Target, a type II toxin-antitoxin system VapC family toxin from a Candidatus Woesearchaeota archaeon: MNEYFFDTFALVEINRGNPSYLKYKTSKFVTTLLNLMEFYNVLLREFDLVRSSSEFDFYLGGCVEITPEVIKEAVEFRIRINRNSKFRISYVDAIGYVISQALGIKFLTGDEAFRNIENVEFVK

Starting antibody Fv, numbered sequentially along each chain: VH: EVQLVQSGAEVKKPGASVKVSCEASGYSLSLYSINWVRQATGQGPEWMGWMVLGLRMTGYAQKFQGRVTLTGDTSISTAYMELSSLRSEDTAVYYCARVNNYDEESPINQMDLWGRGTLVTVSS VL: DIVMTQSPSILSASVGDRVTITCRASQTTSDDLAWYQQKPAEAPKLLIYKVSNLLSGVPSRFSGSGSGTEFTLTISSLQPDDFGIYYCQQRDGFTFNFGQGTKVEIK

The two are predicted to dock like this:
């Protein structure tokens, strides 16, 4: 069974029932509290507090700690990508990507900035 | 030069514990997975567990759960494997190996760098 | 856990022969399958990753193929340096499952 890093895009699309993401709904996963922070912001625009909190809490067990080592590598990666591309990635995306690489799992996203980056499961 | 240097051979009695060290040089230990694999004479390799020190994450093969402990010390760039409650069938060569999750163009996600091995002999 | 079963256990061959080693997984696996070579008194050495990708420095006479539950390692023209033991290894998430090995020896 494959494991994935669920970025914010993936969390949102899985929650919305996007058919392209259906097979990932039962996959083993990791994410971070920063991804869940962004996800919760989206949930609050669509649902009430009770449901938004419940959807947020569902993913807590998959959170990986964000360490100083991850942060340093993520910032370096982000600088390289943003300098060499018309696309700009966020700090949260860079953190998630570095964690996915360190664990040897794929970074699940539909963000165009990642379409041609290695170790990415790109799904729109 | 990138290498993994392991501690020397050990002779132990049944019921004792052994702690094998693995020192990384020429690269940063923190965001690479270090894996432990043992191999008894005339047998195939047997994976024991993984650690990513910079994520503070470990995992163990089910066969070894409860008997193996993986730790590390970033200040001396060293990973450790401790196996407790030794039995004669634990006699094997114990390897540490780096999984290369990360390279410039493509993730390999396989054990591309191995230590030379540490013979552990368990005899009464 | 996924069990990897190799065949044959021992393969006797001459220099110049084409040899094929088969690895069967107990259930359908990802494409995260590797092949290793091990010489006496040495650690295993990675040859092939993701079924068919040769690691840099590995001679082009080595190739890998397969999918699902069946994978092969082929050496197109066996050389003296190729005698040893070969292992397949499947990675499933964080789990590494090695085959029992195939010894390639001089006929």
């Amino acid at each position: 069974m494959n494991e994935y890093f669920f970025d914010t895009f993936a969390l949102v699309e899985i929650n919305r029932g996007n058919p392209s993401y259906l097979k990932y709904k039962t996959s083993k996963f990791v994410t971070t509290l920063l991804n869940l922070m962004e996800f919760y912001n989206v949930l609050l625009r669509e649902f009430d507090l009770v449901r938004s909190s419940s959807e947020f809490d569902f993913y807590l067990g998959g959170c990986v700690e964000i360490t100083p080592e991850v942060i340093k590598e993520a910032v370096e990666f982000r600088i390289r990508i943003n300098r060499n591309s018309k696309f700009r990635i966020s700090y949260v995306d860079a953190i998630g990507y570095v964690i996915s690489q360190a664990l040897g799992i794929k970074f699940l996203t539909g963000d165009e900035a990642f379409r041609n980056i290695e170790n990415v499961e790109f799904v729109k | 030069e990138v290498q993994l240097v392991q501690s020397g051979a050990e002779v132990k009695k049944p019921g004792a514990s052994v702690k094998v060290s693995c020192e990384a040089s020429g690269y940063s230990l923190s965001l690479y997975s270090i894996n432990w694999v043992r191999q008894a004479t005339g047998q195939g390799p047997e994976w024991m567990g993984w650690m990513v020190l910079g994520l503070r994450m470990t995992g163990y093969a089910q066969k070894f759960q409860g008997r193996v402990t993986l730790t590390g010390d970033t200040s001396i760039s060293t990973a450790y494997m401790e196996l407790s409650s030794l039995r004669s069938e634990d006699t094997a060569v114990y390897y540490c190996a780096r999984v290369n999750n990360y390279d410039e163009e493509s993730p390999i996600n396989q054990m591309d760098l191995w230590g030379r091995g540490t013979l552990v002999t368990v005899s009464s | 856990d996924i069990v990897m079963t190799q065949s044959p256990s021992i393969l006797s061959a001459s220099v110049g022969d084409r040899v094929t080693i088969t690895c069967r997984a107990s259930q359908t696996t990802s494409d995260d399958l590797a092949w290793y070579q091990q010489k006496p008194a040495e650690a295993p050495k990675l040859l092939i990753y993701k079924v068919s990708n040769l690691l840099s420095g590995v001679p082009s006479r080595f190739s890998g193929s397969g999918s699902g539950t069946e994978f092969t390692l082929t050496i197109s023209s066996l050389q003296p340096d190729d005698f040893g033991i070969y292992y397949c290894q499947q990675r499933d998430g964080f789990t590494f499952n090695f085959g029992q090995g195939t010894k390639v020896e001089i006929k």

All structures and outcomes here are computed predictions, untested by experiment.

## Mutant 1

With heavy-chain N101D/light-chain G93S, predicted binding ends up far worse, and no reliable pose emerges. In the parent, N101 hydrogen-bonds to the target's A102 backbone and lies against target G104, while G93 only grazes target M1. Position 101 may need a compact, neutral amide, though either change could be responsible.

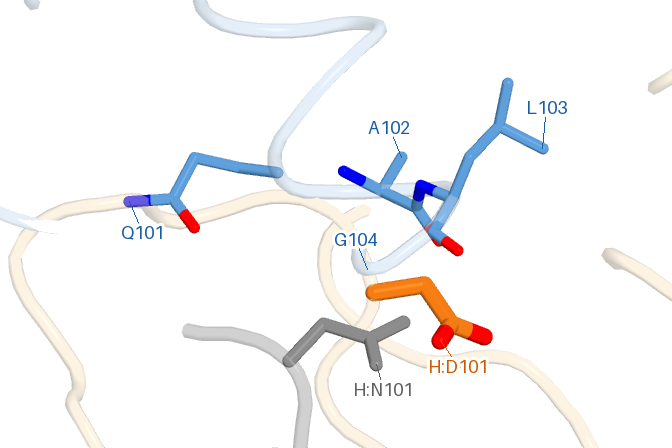
Heavy-chain N101D overlaid on the parent's pose near target Q101–G104, with the old side chain gray, the new one orange and target residues blue. Dashes in these pictures mark polar contacts in a single prediction; the text goes by what most predictions agree on, which may be fewer bonds.

## Mutant 2

Between the parent and heavy-chain L31I/S106T, the model strongly favors the parent and cannot place the mutant reliably. L31 rests on target E69, E73 and A102, whereas S106 just brushes target E118. Leucine's shape may suit this helical surface better.

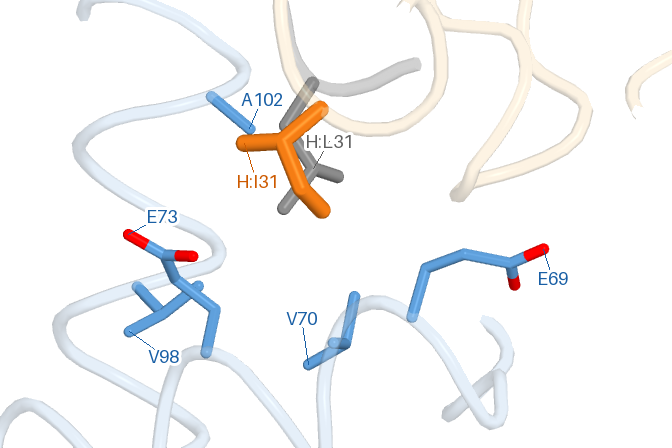
Heavy-chain L31I near target E69, E73 and A102.

## Mutant 3

Predicted binding with heavy-chain S33Y/N101Y worsens sharply, leaving the pose uncertain. Both original residues sit by target A102, where two aromatic rings may not fit, and tyrosine replaces N101's hydrogen-bonding amide.

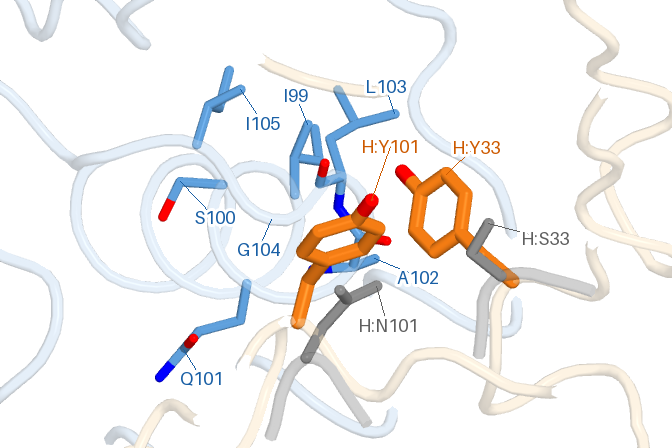
Heavy-chain S33Y/N101Y overlaid on the parent's pose near target Q101–G104.

## Mutant 4

Modelling heavy-chain N101Y/P107S suggests much poorer binding, again without a dependable pose. The mutant gives up both the amide and the proline that sits against target E118 and N119. N101Y is a recurring suspect but is never tested alone.

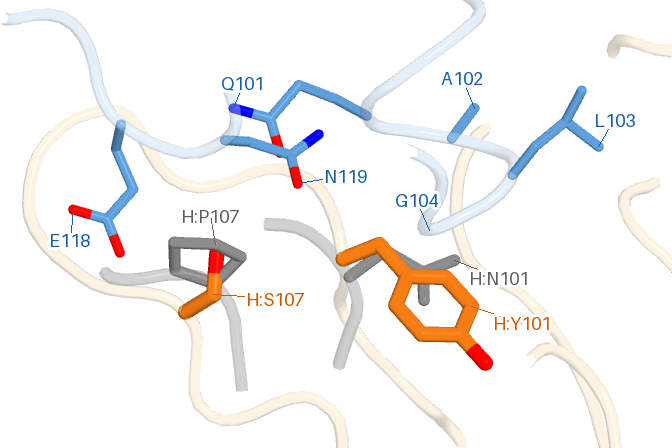
Heavy-chain N101Y/P107S near target A102, G104, E118 and N119.

## Mutant 5

Heavy-chain G54I/R56I is predicted to bind far worse than the parent, with no settled pose. G54's backbone hydrogen-bonds to target T67, and R56 forms a salt bridge with target E65. Isoleucine cannot pair with that charge and may distort the loop where glycine stood.

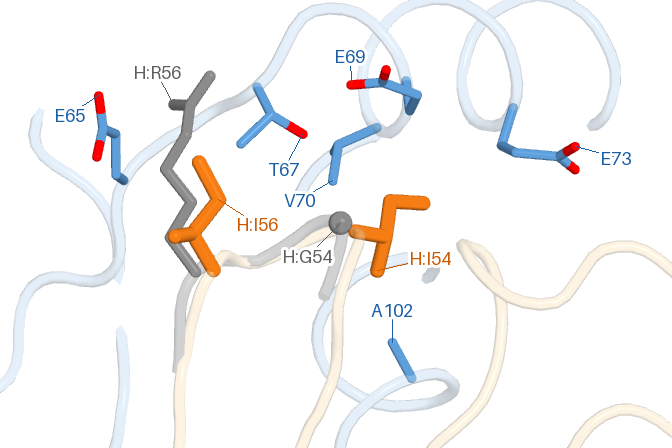
Heavy-chain G54I/R56I near target E65 and T67.

## Mutant 6

With heavy-chain L55P/light-chain D92S, expected binding falls steeply and the pose is unresolved. L55 covers the target's hydrophobic I99, A102 and L103, and D92 hydrogen-bonds to the target's M1 backbone. Proline probably covers less and constrains CDR-H2, while serine may fall short of M1.

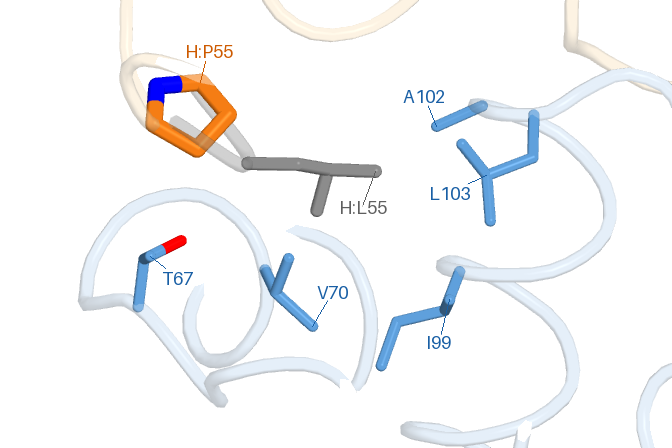
Heavy-chain L55P overlaid on the parent's pose near target I99, A102 and L103.

## Mutant 7

Between the parent and heavy-chain D103L/E105G, the better predicted binder is the mutant, which becomes the parent. D103 has no stable contact, and its replacement only grazes target Q101. Position 105 still just brushes target E118, and N101 leaves target G104. These contacts explain little, but removing two negative charges may ease repulsion from nearby target glutamates.

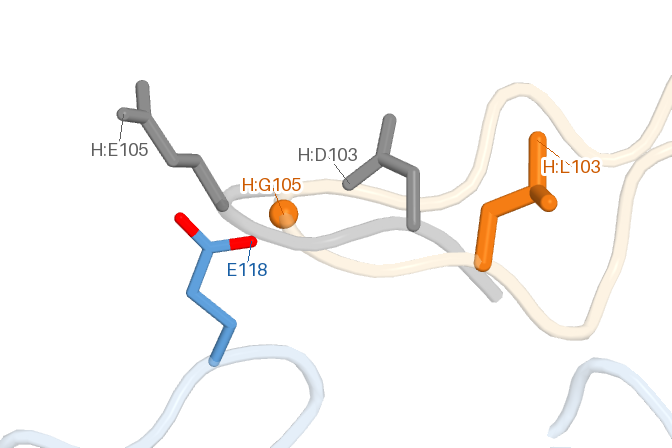
Heavy-chain D103L/E105G near target E118.

## Mutant 8

Computed binding with heavy-chain G105D/light-chain G93F worsens greatly. F93 reaches target E3 and I105, but neighboring F94 loses both, and D92 loses its bond to target M1. The new ring appears to displace its neighbors, while D105 returns a negative charge beside target E118.

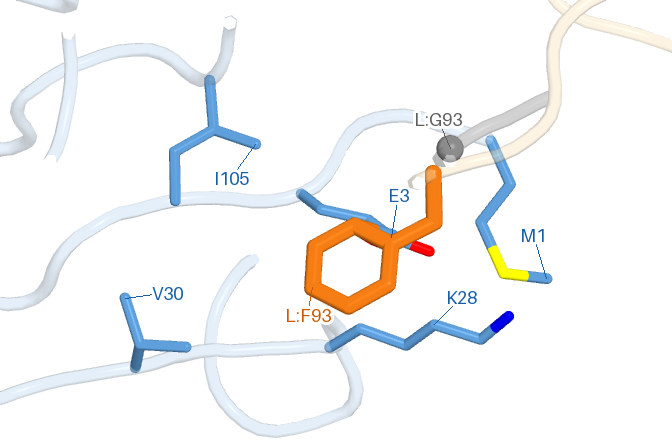
Light-chain G93F near target M1, E3 and I105.

## Mutant 9

Modelling heavy-chain L31K/light-chain S30L suggests much weaker binding and gives no trustworthy pose. S30 has only a glancing contact with target N2. Although target E69 and E73 might seem to invite lysine, position 31 may depend on leucine's nonpolar shape, consistent with mutant 2.

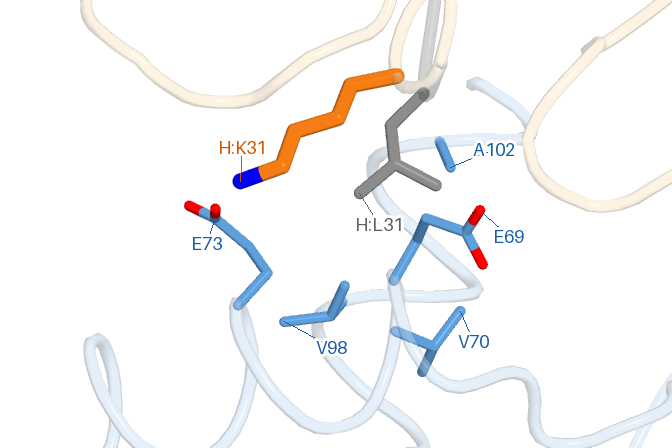
Heavy-chain L31K overlaid on the parent's pose near target E69, E73 and A102.

## Mutant 10

Heavy-chain Y102G/G105E is predicted to bind about as well as the parent, which stays. Tyrosine's packing and hydrogen bond with target E73 give way to a glycine backbone bond with target Q101. Heavy-chain S30, L31 and L103 gain contacts with target E69, V70 and E73 respectively. N101 loses its bond to target A102, and E105 makes no lasting contact, so gains and losses may cancel.

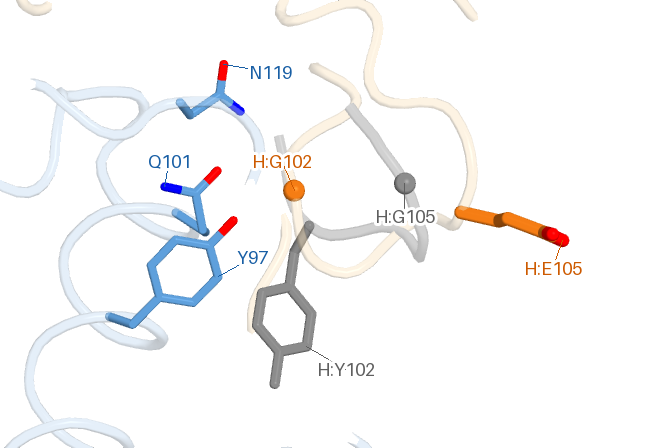
Heavy-chain Y102G/G105E near target Y97, Q101 and N119, with the parent overlaid on the new pose.

## Mutant 11

With heavy-chain Y102G/light-chain D32E, predicted binding ends up better, and both changes are kept. G102 gives up target E73 and only skims target Q101. L31 gains target V70, P107 gains target E118, and N101's backbone partner shifts from target A102 to Q101. Glycine may let CDR-H3 resettle. Position 32 makes no steady contact either way, and the difference from mutant 10 could come from it or from keeping G105.

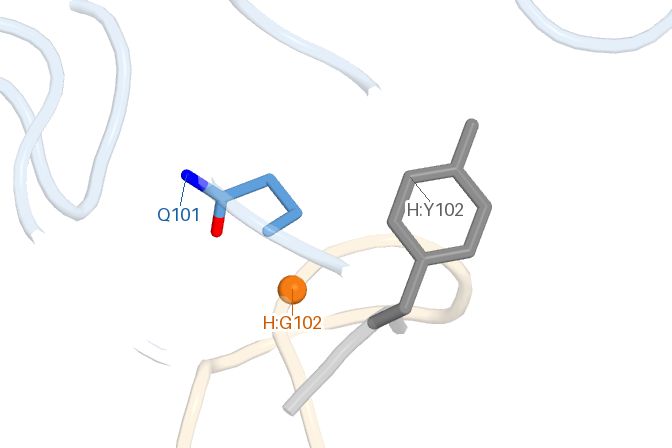
Heavy-chain Y102G near target Q101, with the parent overlaid on the new pose.

## Mutant 12

Between the parent and heavy-chain N101Q/light-chain R91W, the parent is by far the better predicted binder. The longer glutamine bonds to the target's A102 backbone instead of Q101's. Tryptophan still touches target G104 but loses arginine's hydrogen bonds to the target's L103 and G104 backbone, a plausible cost. P107, D92 and F94 also lose contacts.

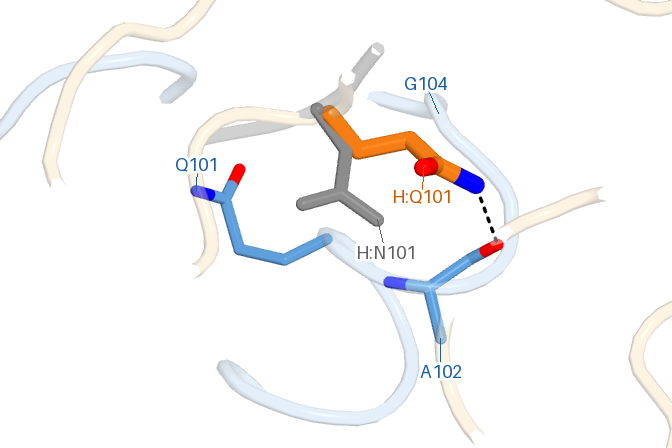
Heavy-chain N101Q near target Q101, A102 and G104.

## Mutant 13

Predicted binding with heavy-chain V52P/L103I drops sharply. V52 rests on target A102, and the parent's L103 now lies against target E73, V98 and Q101, but both replacements make only faint contact. L31 also loses target V70, and L55 loses target I99. Despite a new D92 contact with target M1, the hydrophobic fit appears looser.

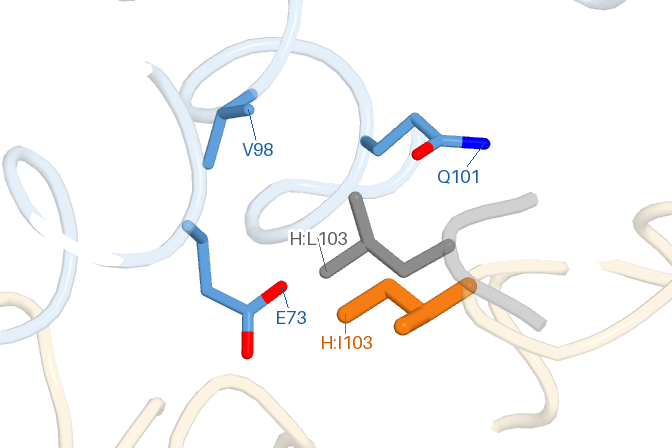
Heavy-chain L103I near target E73, V98 and Q101.

## Mutant 14

Modelling heavy-chain V52W/G102N suggests far poorer binding, with no credible pose. Tryptophan may be too large for valine's place against target A102, and asparagine could restrict the loop beside target Q101.

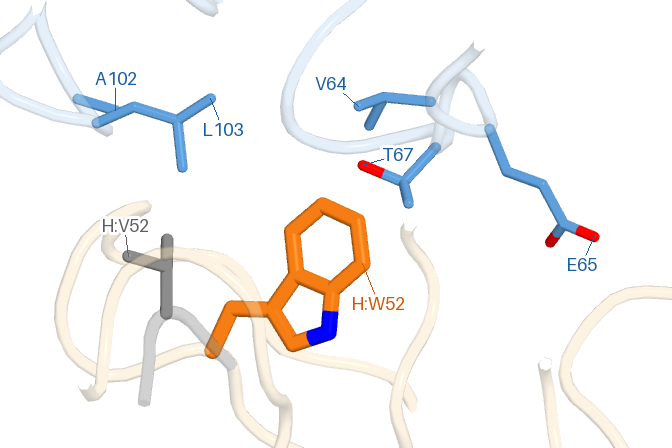
Heavy-chain V52W near target T67, A102 and L103.

## Mutant 15

Heavy-chain P107K/light-chain R91S is expected to bind much worse than the parent. Lysine gains a hydrogen bond to target N119 but leaves target E118. Serine keeps none of R91's contacts, while V52 and D92 lose target A102 and M1 respectively. As in mutant 12, losing arginine's backbone bonds is a likely contributor.

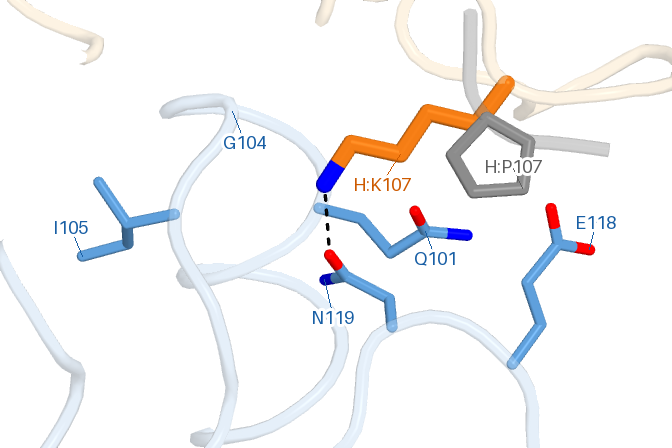
Heavy-chain P107K near target E118 and N119.

## Mutant 16

With heavy-chain S33T/light-chain G93A, predicted binding is about the same, so neither change is kept. Threonine adds a hydrogen bond to the target's A102 backbone, and alanine grazes target M1 and E3. D92 gains packing against target M1, while R56 loses it against target E65. Small additions seem tolerated here.

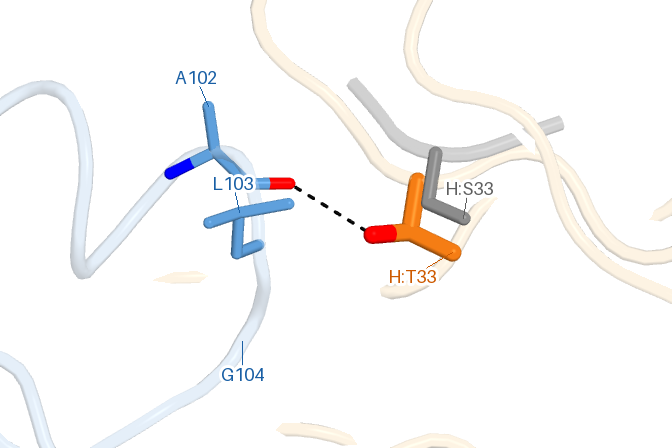
Heavy-chain S33T near target A102, L103 and G104.

## Mutant 17

Between the parent and heavy-chain E104H/light-chain F94L, the model favors the mutant, and both changes are kept. E104 has no steady contact, whereas histidine lies against target E73 and hydrogen-bonds to it. L94 retains target E3 and L103 but loses I105. Replacing an acid with a hydrogen-bond donor near a glutamate plausibly helps, though the changes are not separated.

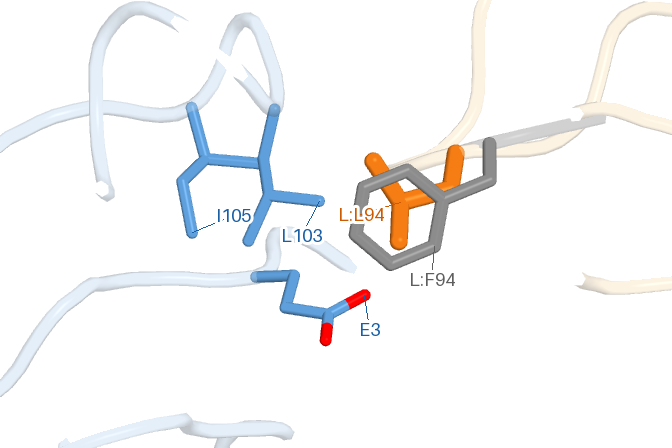
Light-chain F94L near target E3, L103 and I105.

## Final design

Mutant 17 is the best overall, combining heavy-chain Y102G/D103L/E104H/E105G with light-chain D32E/F94L. Its modelled interface is confident, and its predicted binding is far better than the starting design's.

Final sequence: VH: EVQLVQSGAEVKKPGASVKVSCEASGYSLSLYSINWVRQATGQGPEWMGWMVLGLRMTGYAQKFQGRVTLTGDTSISTAYMELSSLRSEDTAVYYCARVNNGLHGSPINQMDLWGRGTLVTVSS VL: DIVMTQSPSILSASVGDRVTITCRASQTTSDELAWYQQKPAEAPKLLIYKVSNLLSGVPSRFSGSGSGTEFTLTISSLQPDDFGIYYCQQRDGLTFNFGQGTKVEIK

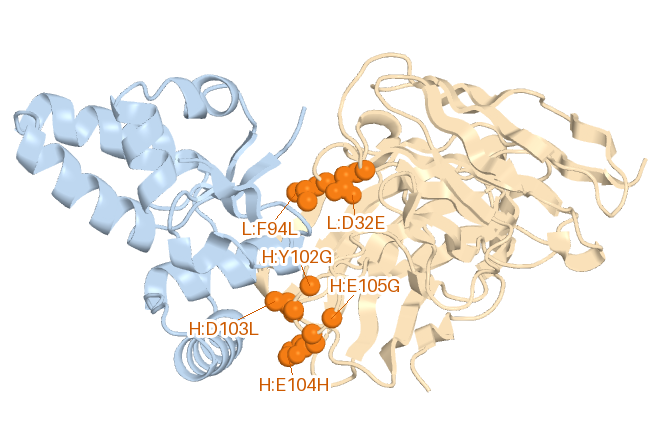
The final complex, with the target pale blue, the binder pale orange and side chains that differ from the start as orange spheres.

## What the target wants

The predictions favor closely fitted nonpolar side chains around target A102 and L103, supplied by heavy-chain L31, W50, V52, L55 and M57 and light-chain L94. Heavy-chain L103 extends this coverage to target V98 and Q101, and P107 rests on target E118 and N119.

They also favor polar partners for the target's backbone: heavy-chain N101 at Q101, light-chain R91 at L103 and G104, and light-chain D92 at M1. Heavy-chain G54 bonds to target T67, while R56 and H104 complement target E65 and E73. The preferred CDR-H3 has fewer acids, with glycine at 102 and 105.

Changes to avoid appear to be large rings at heavy-chain 33, 52 and 101 or light-chain 93, proline at heavy-chain 52 or 55, and replacement of heavy-chain N101 or light-chain R91. Even mutants swapping leucine for isoleucine at heavy-chain 31 or 103 fare poorly. Because every mutant carries two changes, these single-position preferences remain inferences.